# Nanobody variants against a DUF6883 protein

The target is a DUF6883 domain-containing protein from Cytophagales, possibly a single domain of it.

Target sequence: MRLPPPYLITESKLTGYLLKFRDQDDKSNYLGQAGYTLDNWELLLADLLRLVETNDAVLDKPSVYGQSYQVIGELTGPTGRKLSVKTIWMLDIDEEKTKFITLYPNK

Starting nanobody (VHH) sequence: QLQLVESGGGLVQAGGSMRLSCAASGSIINSFMGWHRQAPGKQRELVAAIFDSGIRYDDSVKGRFTISRDNTKNTVYLQMNSLKVEDTAVYYCARIGRLSEWLSIYWGQGTQVTVSS

In silico complex, binder last:
Amino acid sequence: MRLPPPYLITESKLTGYLLKFRDQDDKSNYLGQAGYTLDNWELLLADLLRLVETNDAVLDKPSVYGQSYQVIGELTGPTGRKLSVKTIWMLDIDEEKTKFITLYPNK
Amino acid sequence: QLQLVESGGGLVQAGGSMRLSCAASGSIINSFMGWHRQAPGKQRELVAAIFDSGIRYDDSVKGRFTISRDNTKNTVYLQMNSLKVEDTAVYYCARIGRLSEWLSIYWGQGTQVTVSS
């Protein structure tokens, strides 16, 4: 099943979470292995939006904001290194929008 | 509402050149703009992108394709040289757009590029 457009990600998810170093739940070192940095955050945005558009979704778990889904796919970063990721998206029923939540290494 | 209109596609022989244009209805200053393509039976893939901190090309087009923009005309270009049959695809212009705190990608209608051997 493909999640319906539009696919949405907040800038704060990219620059304040995924690509910002954090003492806990840090994603930036993992994504940095493929060359994603704060200086090129737009590339990560584009690659995540392609990933959700081109890969099937699997039901994850219900949340207070709606139904969440897993979309597993591959990121090929600026360095050419490939990362297999599990991305989590929320299908917002009221707004009919697919919103990015987070990602994990798929291993 | 932001609109993107591609033009310049068509039929070309292998080894030839072609220039695509993408006119945006609003300012493209400080915007991520890109070209993607979708060949028959394949998924849409990034070809080239231009943004504030740089330019990125897919490895398969590097050295042959050049992305550029004219901010005064709100237009992005893709110059395609040394075209190969495998470059045959529908080419889509793309832009990252912002609505409040949310970012998304907006697509043009696409323009067909056909490279004959």

Numbering runs sequentially along each chain, not by an antibody scheme. The target site combines a helical face from Trp41 to Glu53, a strand from Tyr7 to Ile9, and neighbouring residues and loops. It mixes hydrophobic side chains, such as Leu43, Leu45 and Leu49, with acidic ones, such as Glu11 and Glu42.

All structures and outcomes here are predictions, with no experimental measurements behind them. Each trial alters the best design so far, called the current lead, and is compared with it.

## Trial 1: R56Y

R56Y is evaluated for its effect on binding, and the prediction is strongly favorable. In CDR2, Arg56 lies against target Leu43, forms a salt bridge with Asp47 and hydrogen-bonds to the Thr76 backbone. Tyr56 gives up both polar links and rests against target Leu43 and Pro78, nonpolar surfaces that plausibly suit an aromatic ring better than a flexible, charged chain.

Elsewhere, binder Ile96 shifts from target Glu42 to Ala46, and binder Gln43 stops packing against target Thr54. Target Glu53 trades a salt bridge with binder Arg44 for a hydrogen bond with binder Trp107. R56Y is carried forward.

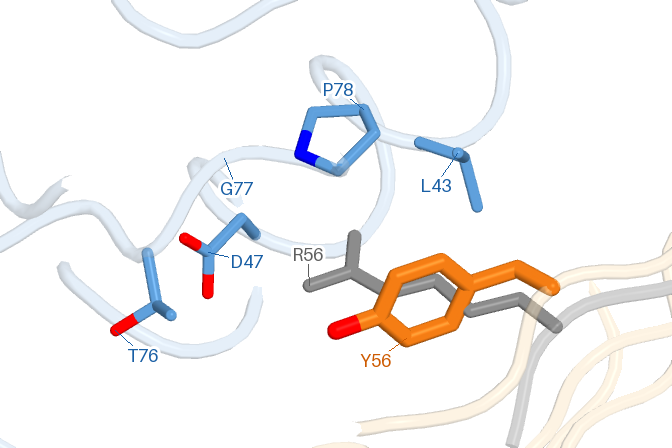
R56Y beside target Leu43, Asp47, Thr76 and Pro78, with the old side chain gray, the new one orange and target residues blue. Each close-up shows one of several predicted models, with close polar atoms joined by dashes; the text goes by what most predictions agree on, which may be fewer bonds.

## Trial 2: A49W and W102V

Adding A49W and W102V should make predicted binding much weaker. In CDR2, Ala49 only grazes target Leu43, while Trp49 reaches target Ala46. In CDR3, Trp102 spans target Leu8, Ile9, Thr10 and Lys99, but valine keeps only Leu8. Other contacts rearrange, with binder Tyr56 leaving target Pro78. Either added bulk or lost coverage could be responsible, and neither replacement is kept.

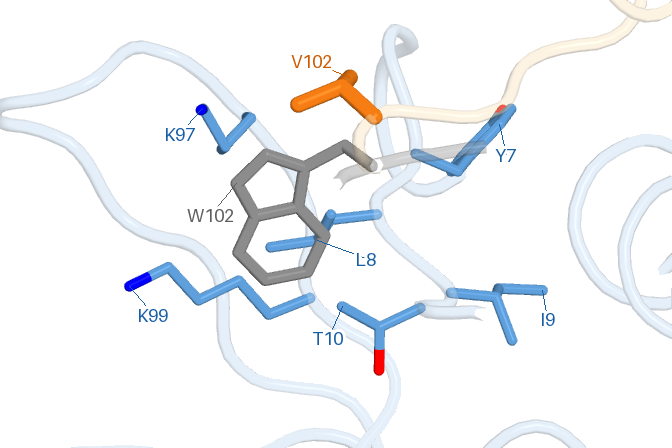
W102V with target Leu8, Ile9, Thr10 and Lys99.

## Trial 3: W102S

The CDR3 replacement W102S is predicted to weaken binding greatly. Tryptophan lays a broad ring against the target strand around Leu8 and Ile9, whereas the serine variant cannot be placed reliably on the target. A small polar side chain probably cannot replace that packing surface. Trp102 stays.

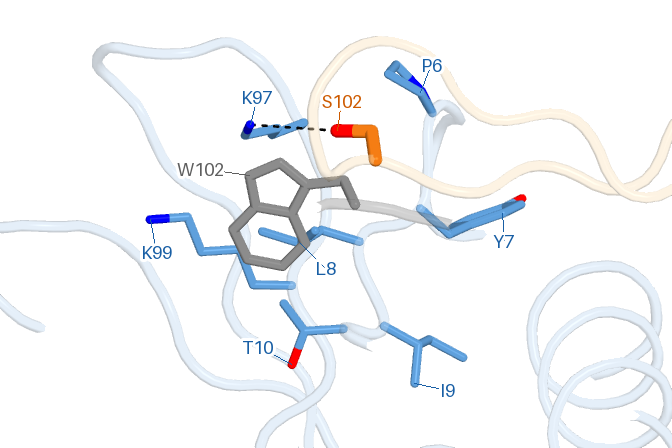
W102S near target Leu8, Ile9, Thr10 and Lys99.

## Trial 4: W102M and S104W

Under W102M and S104W, modelled binding is far worse. Of the tryptophan's target partners, Met102 retains only Leu8. Nearby in CDR3, Ser104 hydrogen-bonds to the backbone of target Tyr7, while Trp104 finds no lasting contact. Both losses may contribute, and the current lead stands.

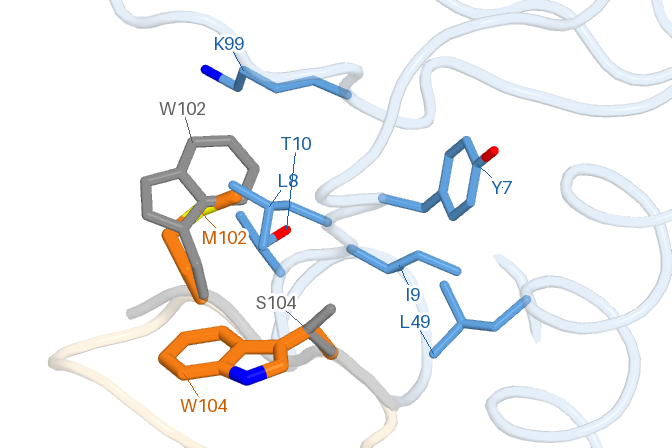
W102M and S104W with target Tyr7, Leu8, Ile9, Thr10 and Lys99.

## Trial 5: I55T

In the computational screen, I55T is predicted to weaken binding. Neither isoleucine nor threonine at this CDR2 position touches the target consistently. Binder Ile96 loses its contact with target Ala46, but the contacts offer no direct explanation. Ile55 is retained.

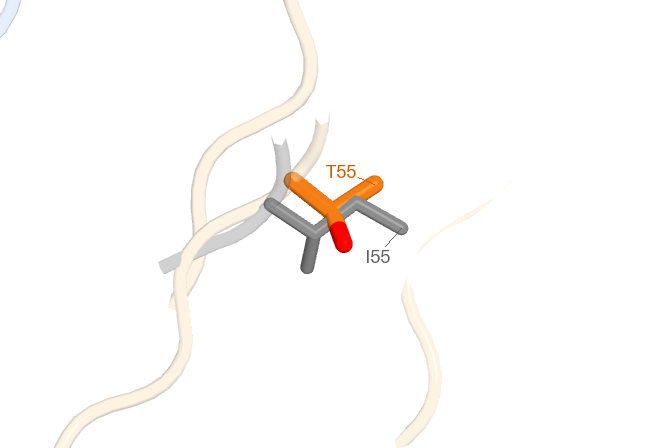
I55T, with no target residue close enough to be drawn.

## Trial 6: A49G and S53H

For A49G with S53H, the computed call is strongly unfavorable. In CDR2, Gly49 loses alanine's light touch on target Leu43. Binder Ser53 hydrogen-bonds to the target Asp39 backbone, whereas histidine merely brushes Asp39, Trp41 and Glu42. Binder Phe32 and Ile96 also leave target Ala46. The effects of a more flexible glycine and a bulkier histidine cannot be separated, and both are dropped.

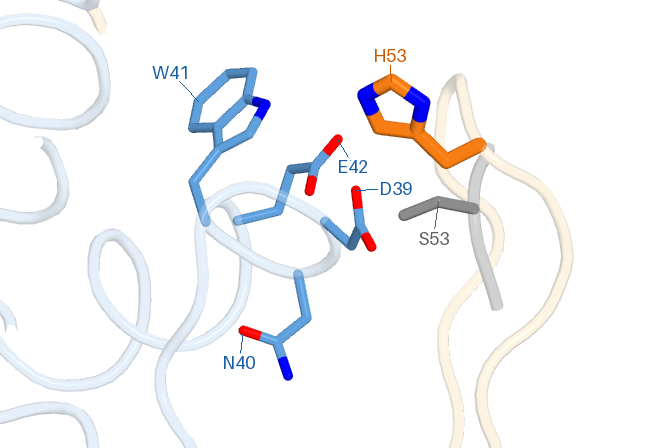
S53H beside target Asp39, Asn40, Trp41 and Glu42.

## Trial 7: F51D

Introducing F51D is expected to make binding much weaker. Phe51 in CDR2 covers target Asn40, Glu42 and Leu43, and with aspartate no dependable bound arrangement emerges. The likely reason is that it removes the ring while bringing a negative charge near target Glu42. The current lead is unchanged.

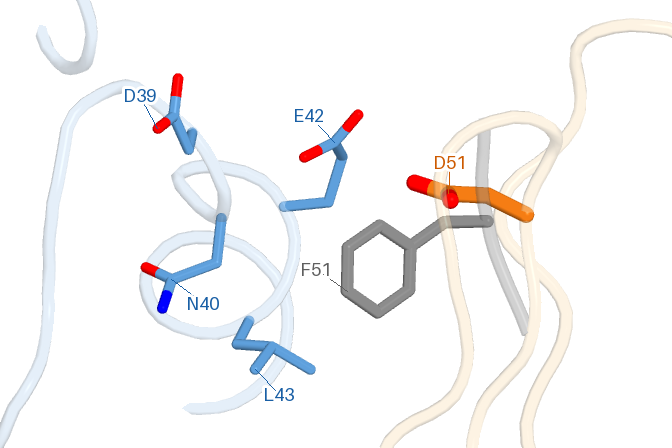
F51D laid onto the earlier design's pose, near target Asn40, Glu42 and Leu43.

## Trial 8: F51Y and I105L

The conservative pair F51Y and I105L is predicted to strengthen binding. Tyr51 keeps the ring's contacts with target Asn40, Glu42 and Leu43. In CDR3, Leu105 sits against target Ala46 and Leu49, as isoleucine does, while binder Ile96 moves from target Ala46 back to Glu42. A subtly better fit is plausible, though neither replacement can take the credit alone. Both join the current lead.

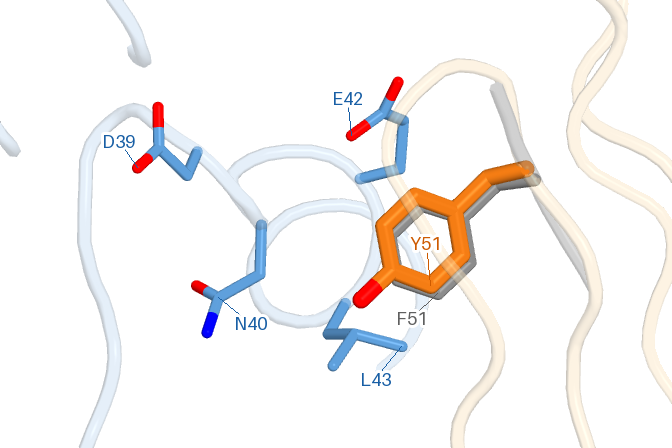
F51Y with target Asp39, Asn40, Glu42 and Leu43.

## Trial 9: I96K and R98Y

Under I96K and R98Y, predicted binding is far worse. In the current lead's CDR3, Ile96 nestles against target Glu42 and Leu45, and Arg98 forms a salt bridge with target Glu11. The variant gives no trustworthy complex. Putting a charge beside target Leu45 and removing the partner of Glu11 could both hurt. Neither replacement is kept.

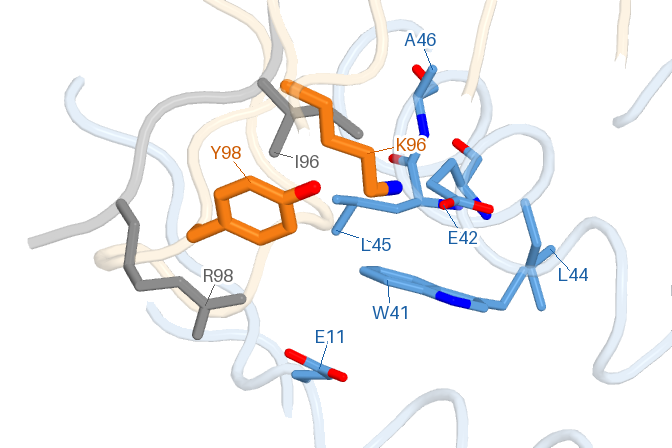
I96K and R98Y laid onto the earlier design's pose, near target Glu11, Glu42 and Leu45.

## Trial 10: W102L

The screen predicts that W102L weakens binding. Leucine holds target Leu8 but loses Ile9, Thr10 and Lys99. Binder Ser104 also loses its bond to target Tyr7, although binder Glu101 gains a backbone hydrogen bond with target Glu11. Hydrophobicity alone seems insufficient without tryptophan's breadth, so Trp102 remains.

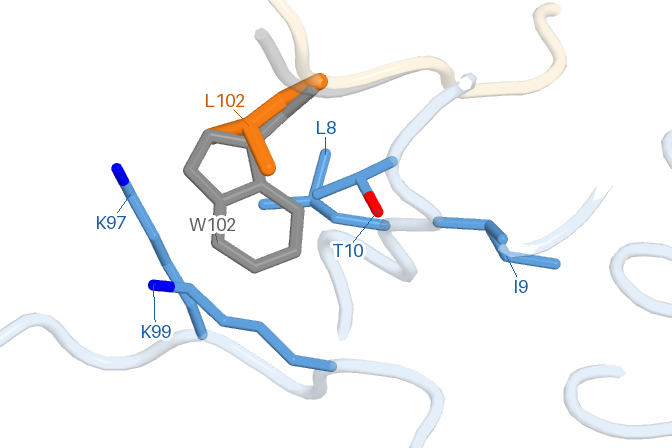
W102L beside target Leu8, Ile9, Thr10 and Lys99.

## Trial 11: Y51S and I96V

Y51S and I96V are evaluated together, and the prediction is strongly unfavorable. Ser51 exchanges the ring's packing on target Asn40, Glu42 and Leu43 for a hydrogen bond to Glu42. Val96 keeps target Leu45 but no longer reaches Glu42. Binder Phe32 picks up target Leu43, while binder Ser53 loses its bond to target Asp39. The smaller side chains probably cover the helix less well, and both are discarded.

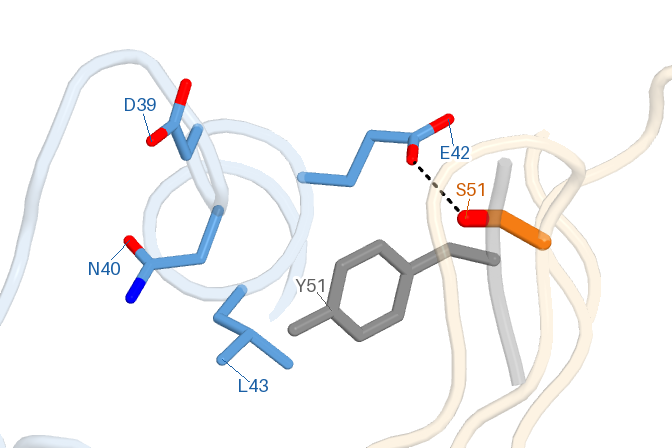
Y51S with target Asp39, Asn40, Glu42 and Leu43.

## Trial 12: L99Y and S104G

Adding L99Y and S104G should make modelled binding weaker. In CDR3, Leu99 has no stable target partner, and tyrosine only skims target Lys97. Gly104 lacks serine's hydroxyl and loses the bond to target Tyr7, while binder Glu101 leaves target Thr10. A less firmly held loop is one possible explanation, though neither replacement is tested alone. The current lead stands.

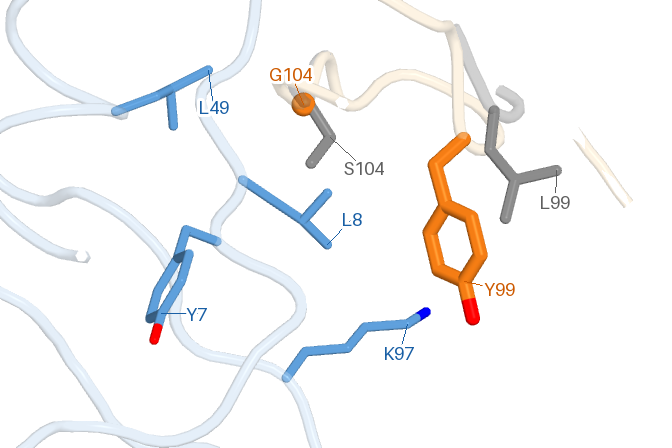
L99Y and S104G near target Tyr7, Leu8, Leu49 and Lys97.

## Trial 13: L103F

The CDR3 replacement L103F is predicted to weaken binding sharply. Leu103 makes a backbone-to-backbone hydrogen bond with target Ile9 and fits against Glu11, Trp41 and Leu45. Phenylalanine instead lies against target Ile9, Thr10 and Leu45, without that bond. Among other shifts, binder Trp102 loses target Ile9. The ring appears too large or too rigid to preserve the backbone pairing, and Leu103 stays.

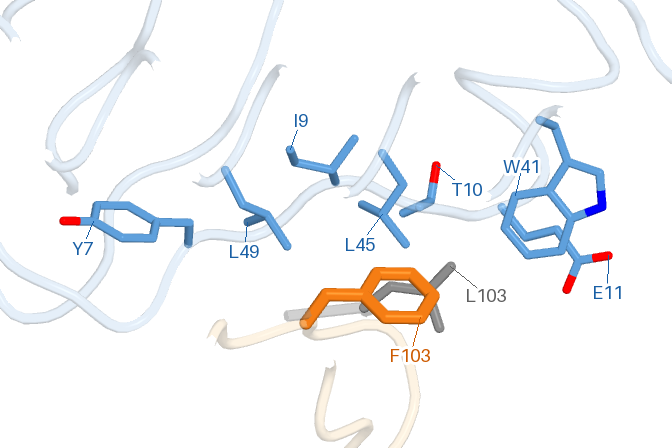
L103F among target Ile9, Thr10, Glu11, Trp41 and Leu45.

## Trial 14: D52P

Under D52P, computed binding is better. Both aspartate and proline at this CDR2 position only graze target Glu42, so the contacts do not explain the gain. Proline may steady the loop, or removing a negative charge may ease repulsion from that glutamate. D52P is carried forward.

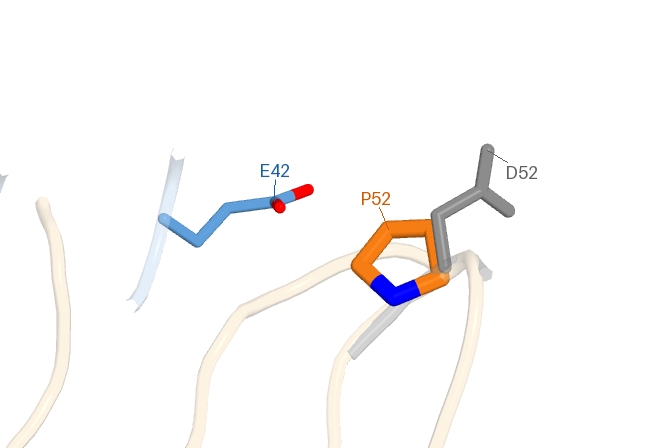
D52P beside target Glu42.

## Trial 15: Y51F and I96L

In the screen, Y51F with I96L is predicted to weaken binding greatly. Phe51 keeps tyrosine's target partners, while Leu96 retains target Leu45 but loses Glu42. Earlier leads accommodate Phe51, which casts suspicion on the altered branching at binder position 96, although the lost hydroxyl may also matter. Neither is adopted.

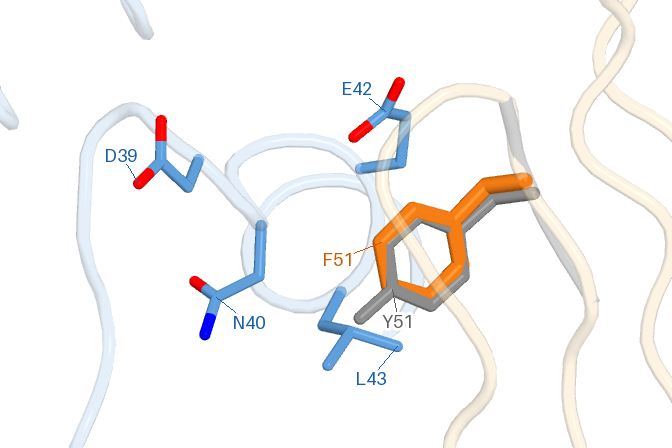
Y51F with target Asp39, Asn40, Glu42 and Leu43.

## Trial 16: F32H and L105I

For F32H with L105I, the computed call is strongly unfavorable. Phe32 in CDR1 rests on target Glu42 and Ala46, and binder Leu105 on target Ala46 and Leu49. The variant's placement is too uncertain to assign contacts. Since earlier leads carry Ile105, the more polar histidine is the likelier cause, but this pair cannot establish that. Both are set aside.

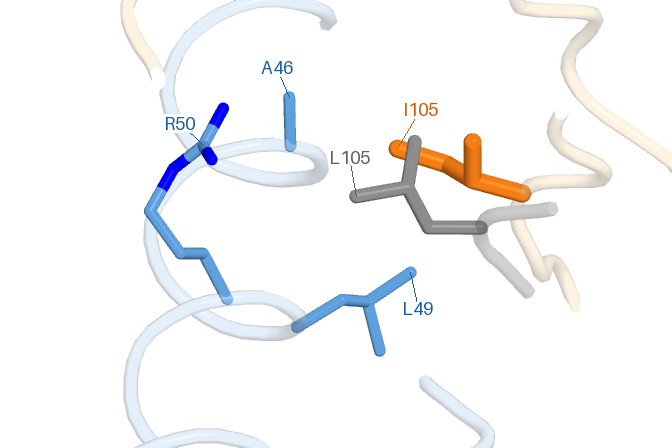
L105I near target Ala46, Leu49 and Arg50.

## Trial 17: L105Q

Introducing L105Q is expected to make binding much weaker. Leucine covers the nonpolar patch formed by target Ala46 and Leu49, and with glutamine no reliable binding geometry is found. A polar amide there would probably shed water without gaining good hydrogen-bond partners. Leu105 is retained.

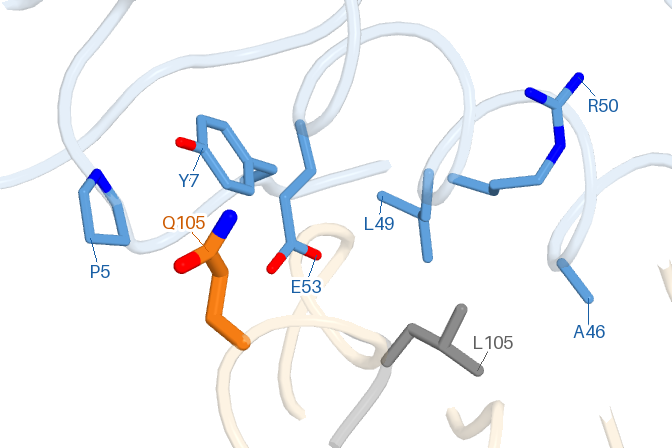
L105Q laid onto the earlier design's pose, near target Ala46, Leu49 and Arg50.

## Trial 18: R98N

The CDR3 replacement R98N is predicted to weaken binding. Arginine pairs with target Glu11, whereas the shorter, neutral asparagine makes no persistent contact. Binder Leu99 gains packing against target Leu8, apparently too little to offset the lost salt bridge. Arg98 stays.

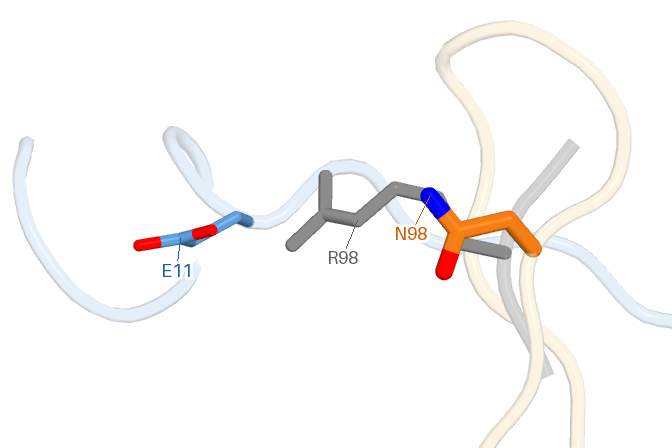
R98N beside target Glu11.

## Trial 19: S53G

Under S53G, predicted binding is essentially unaffected. Glycine loses the CDR2 serine's hydrogen bond to the target Asp39 backbone and only brushes Asp39 and Glu42. That bond seems to add little, so its loss alone is unlikely to explain trial 6. The current lead keeps Ser53.

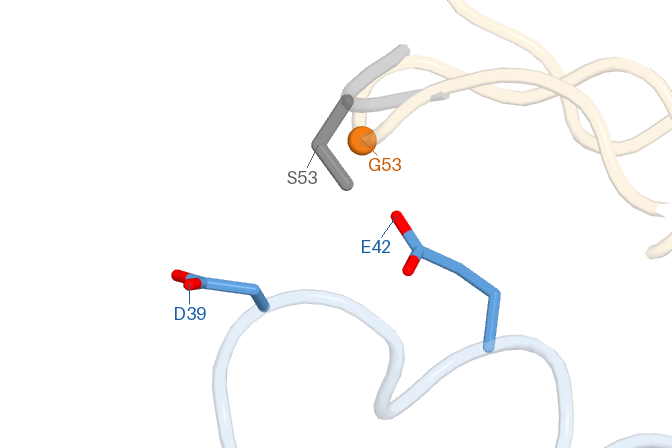
S53G near target Asp39 and Glu42.

## The final design

The best design overall comes from trial 14 and carries F51Y, D52P, R56Y and I105L. Its predicted binding is far better than that of the start, and its interface is modelled with confidence.

Final sequence: QLQLVESGGGLVQAGGSMRLSCAASGSIINSFMGWHRQAPGKQRELVAAIYPSGIYYDDSVKGRFTISRDNTKNTVYLQMNSLKVEDTAVYYCARIGRLSEWLSLYWGQGTQVTVSS

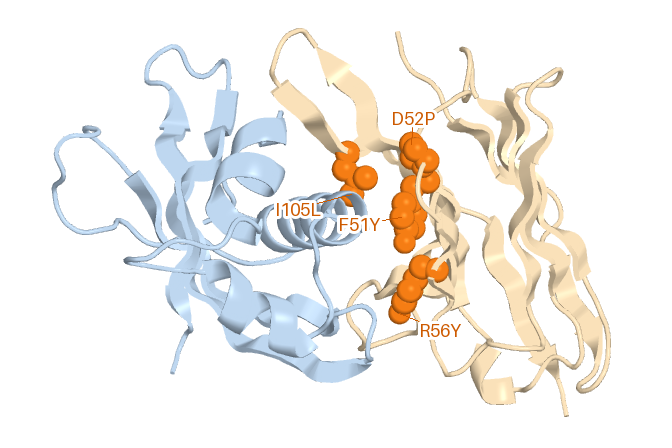
The whole final complex, with the target pale blue, the binder pale orange and side chains that differ from the start as orange spheres.

## What this target wants from a binder

Along the target strand, the predictions favor a broad tryptophan at binder position 102 and a leucine at 103, whose backbone pairs with target Ile9. They also favor a long, positive side chain, Arg98, opposite target Glu11. Binder Ser104 supplies a hydrogen bond to target Tyr7, although its contribution is never isolated.

On the helical face, they favor well-fitted aromatic and aliphatic packing. Binder Tyr56, bridging target Leu43 and Pro78, is strongly preferred to arginine despite the lost salt bridge. Binder position 51 suits an aromatic ring, and 105 a hydrophobic side chain such as leucine. Binder Phe32 and Ile96 complete this surface, with support only from paired replacements. With little or no direct contact, binder Pro52 is preferred to aspartate and Ile55 to threonine, while position 53 accepts serine or glycine.

The predictions argue against shrinking binder Trp102, enlarging Leu103 to phenylalanine, neutralizing Arg98, or placing an acid at 51 or a polar amide at 105.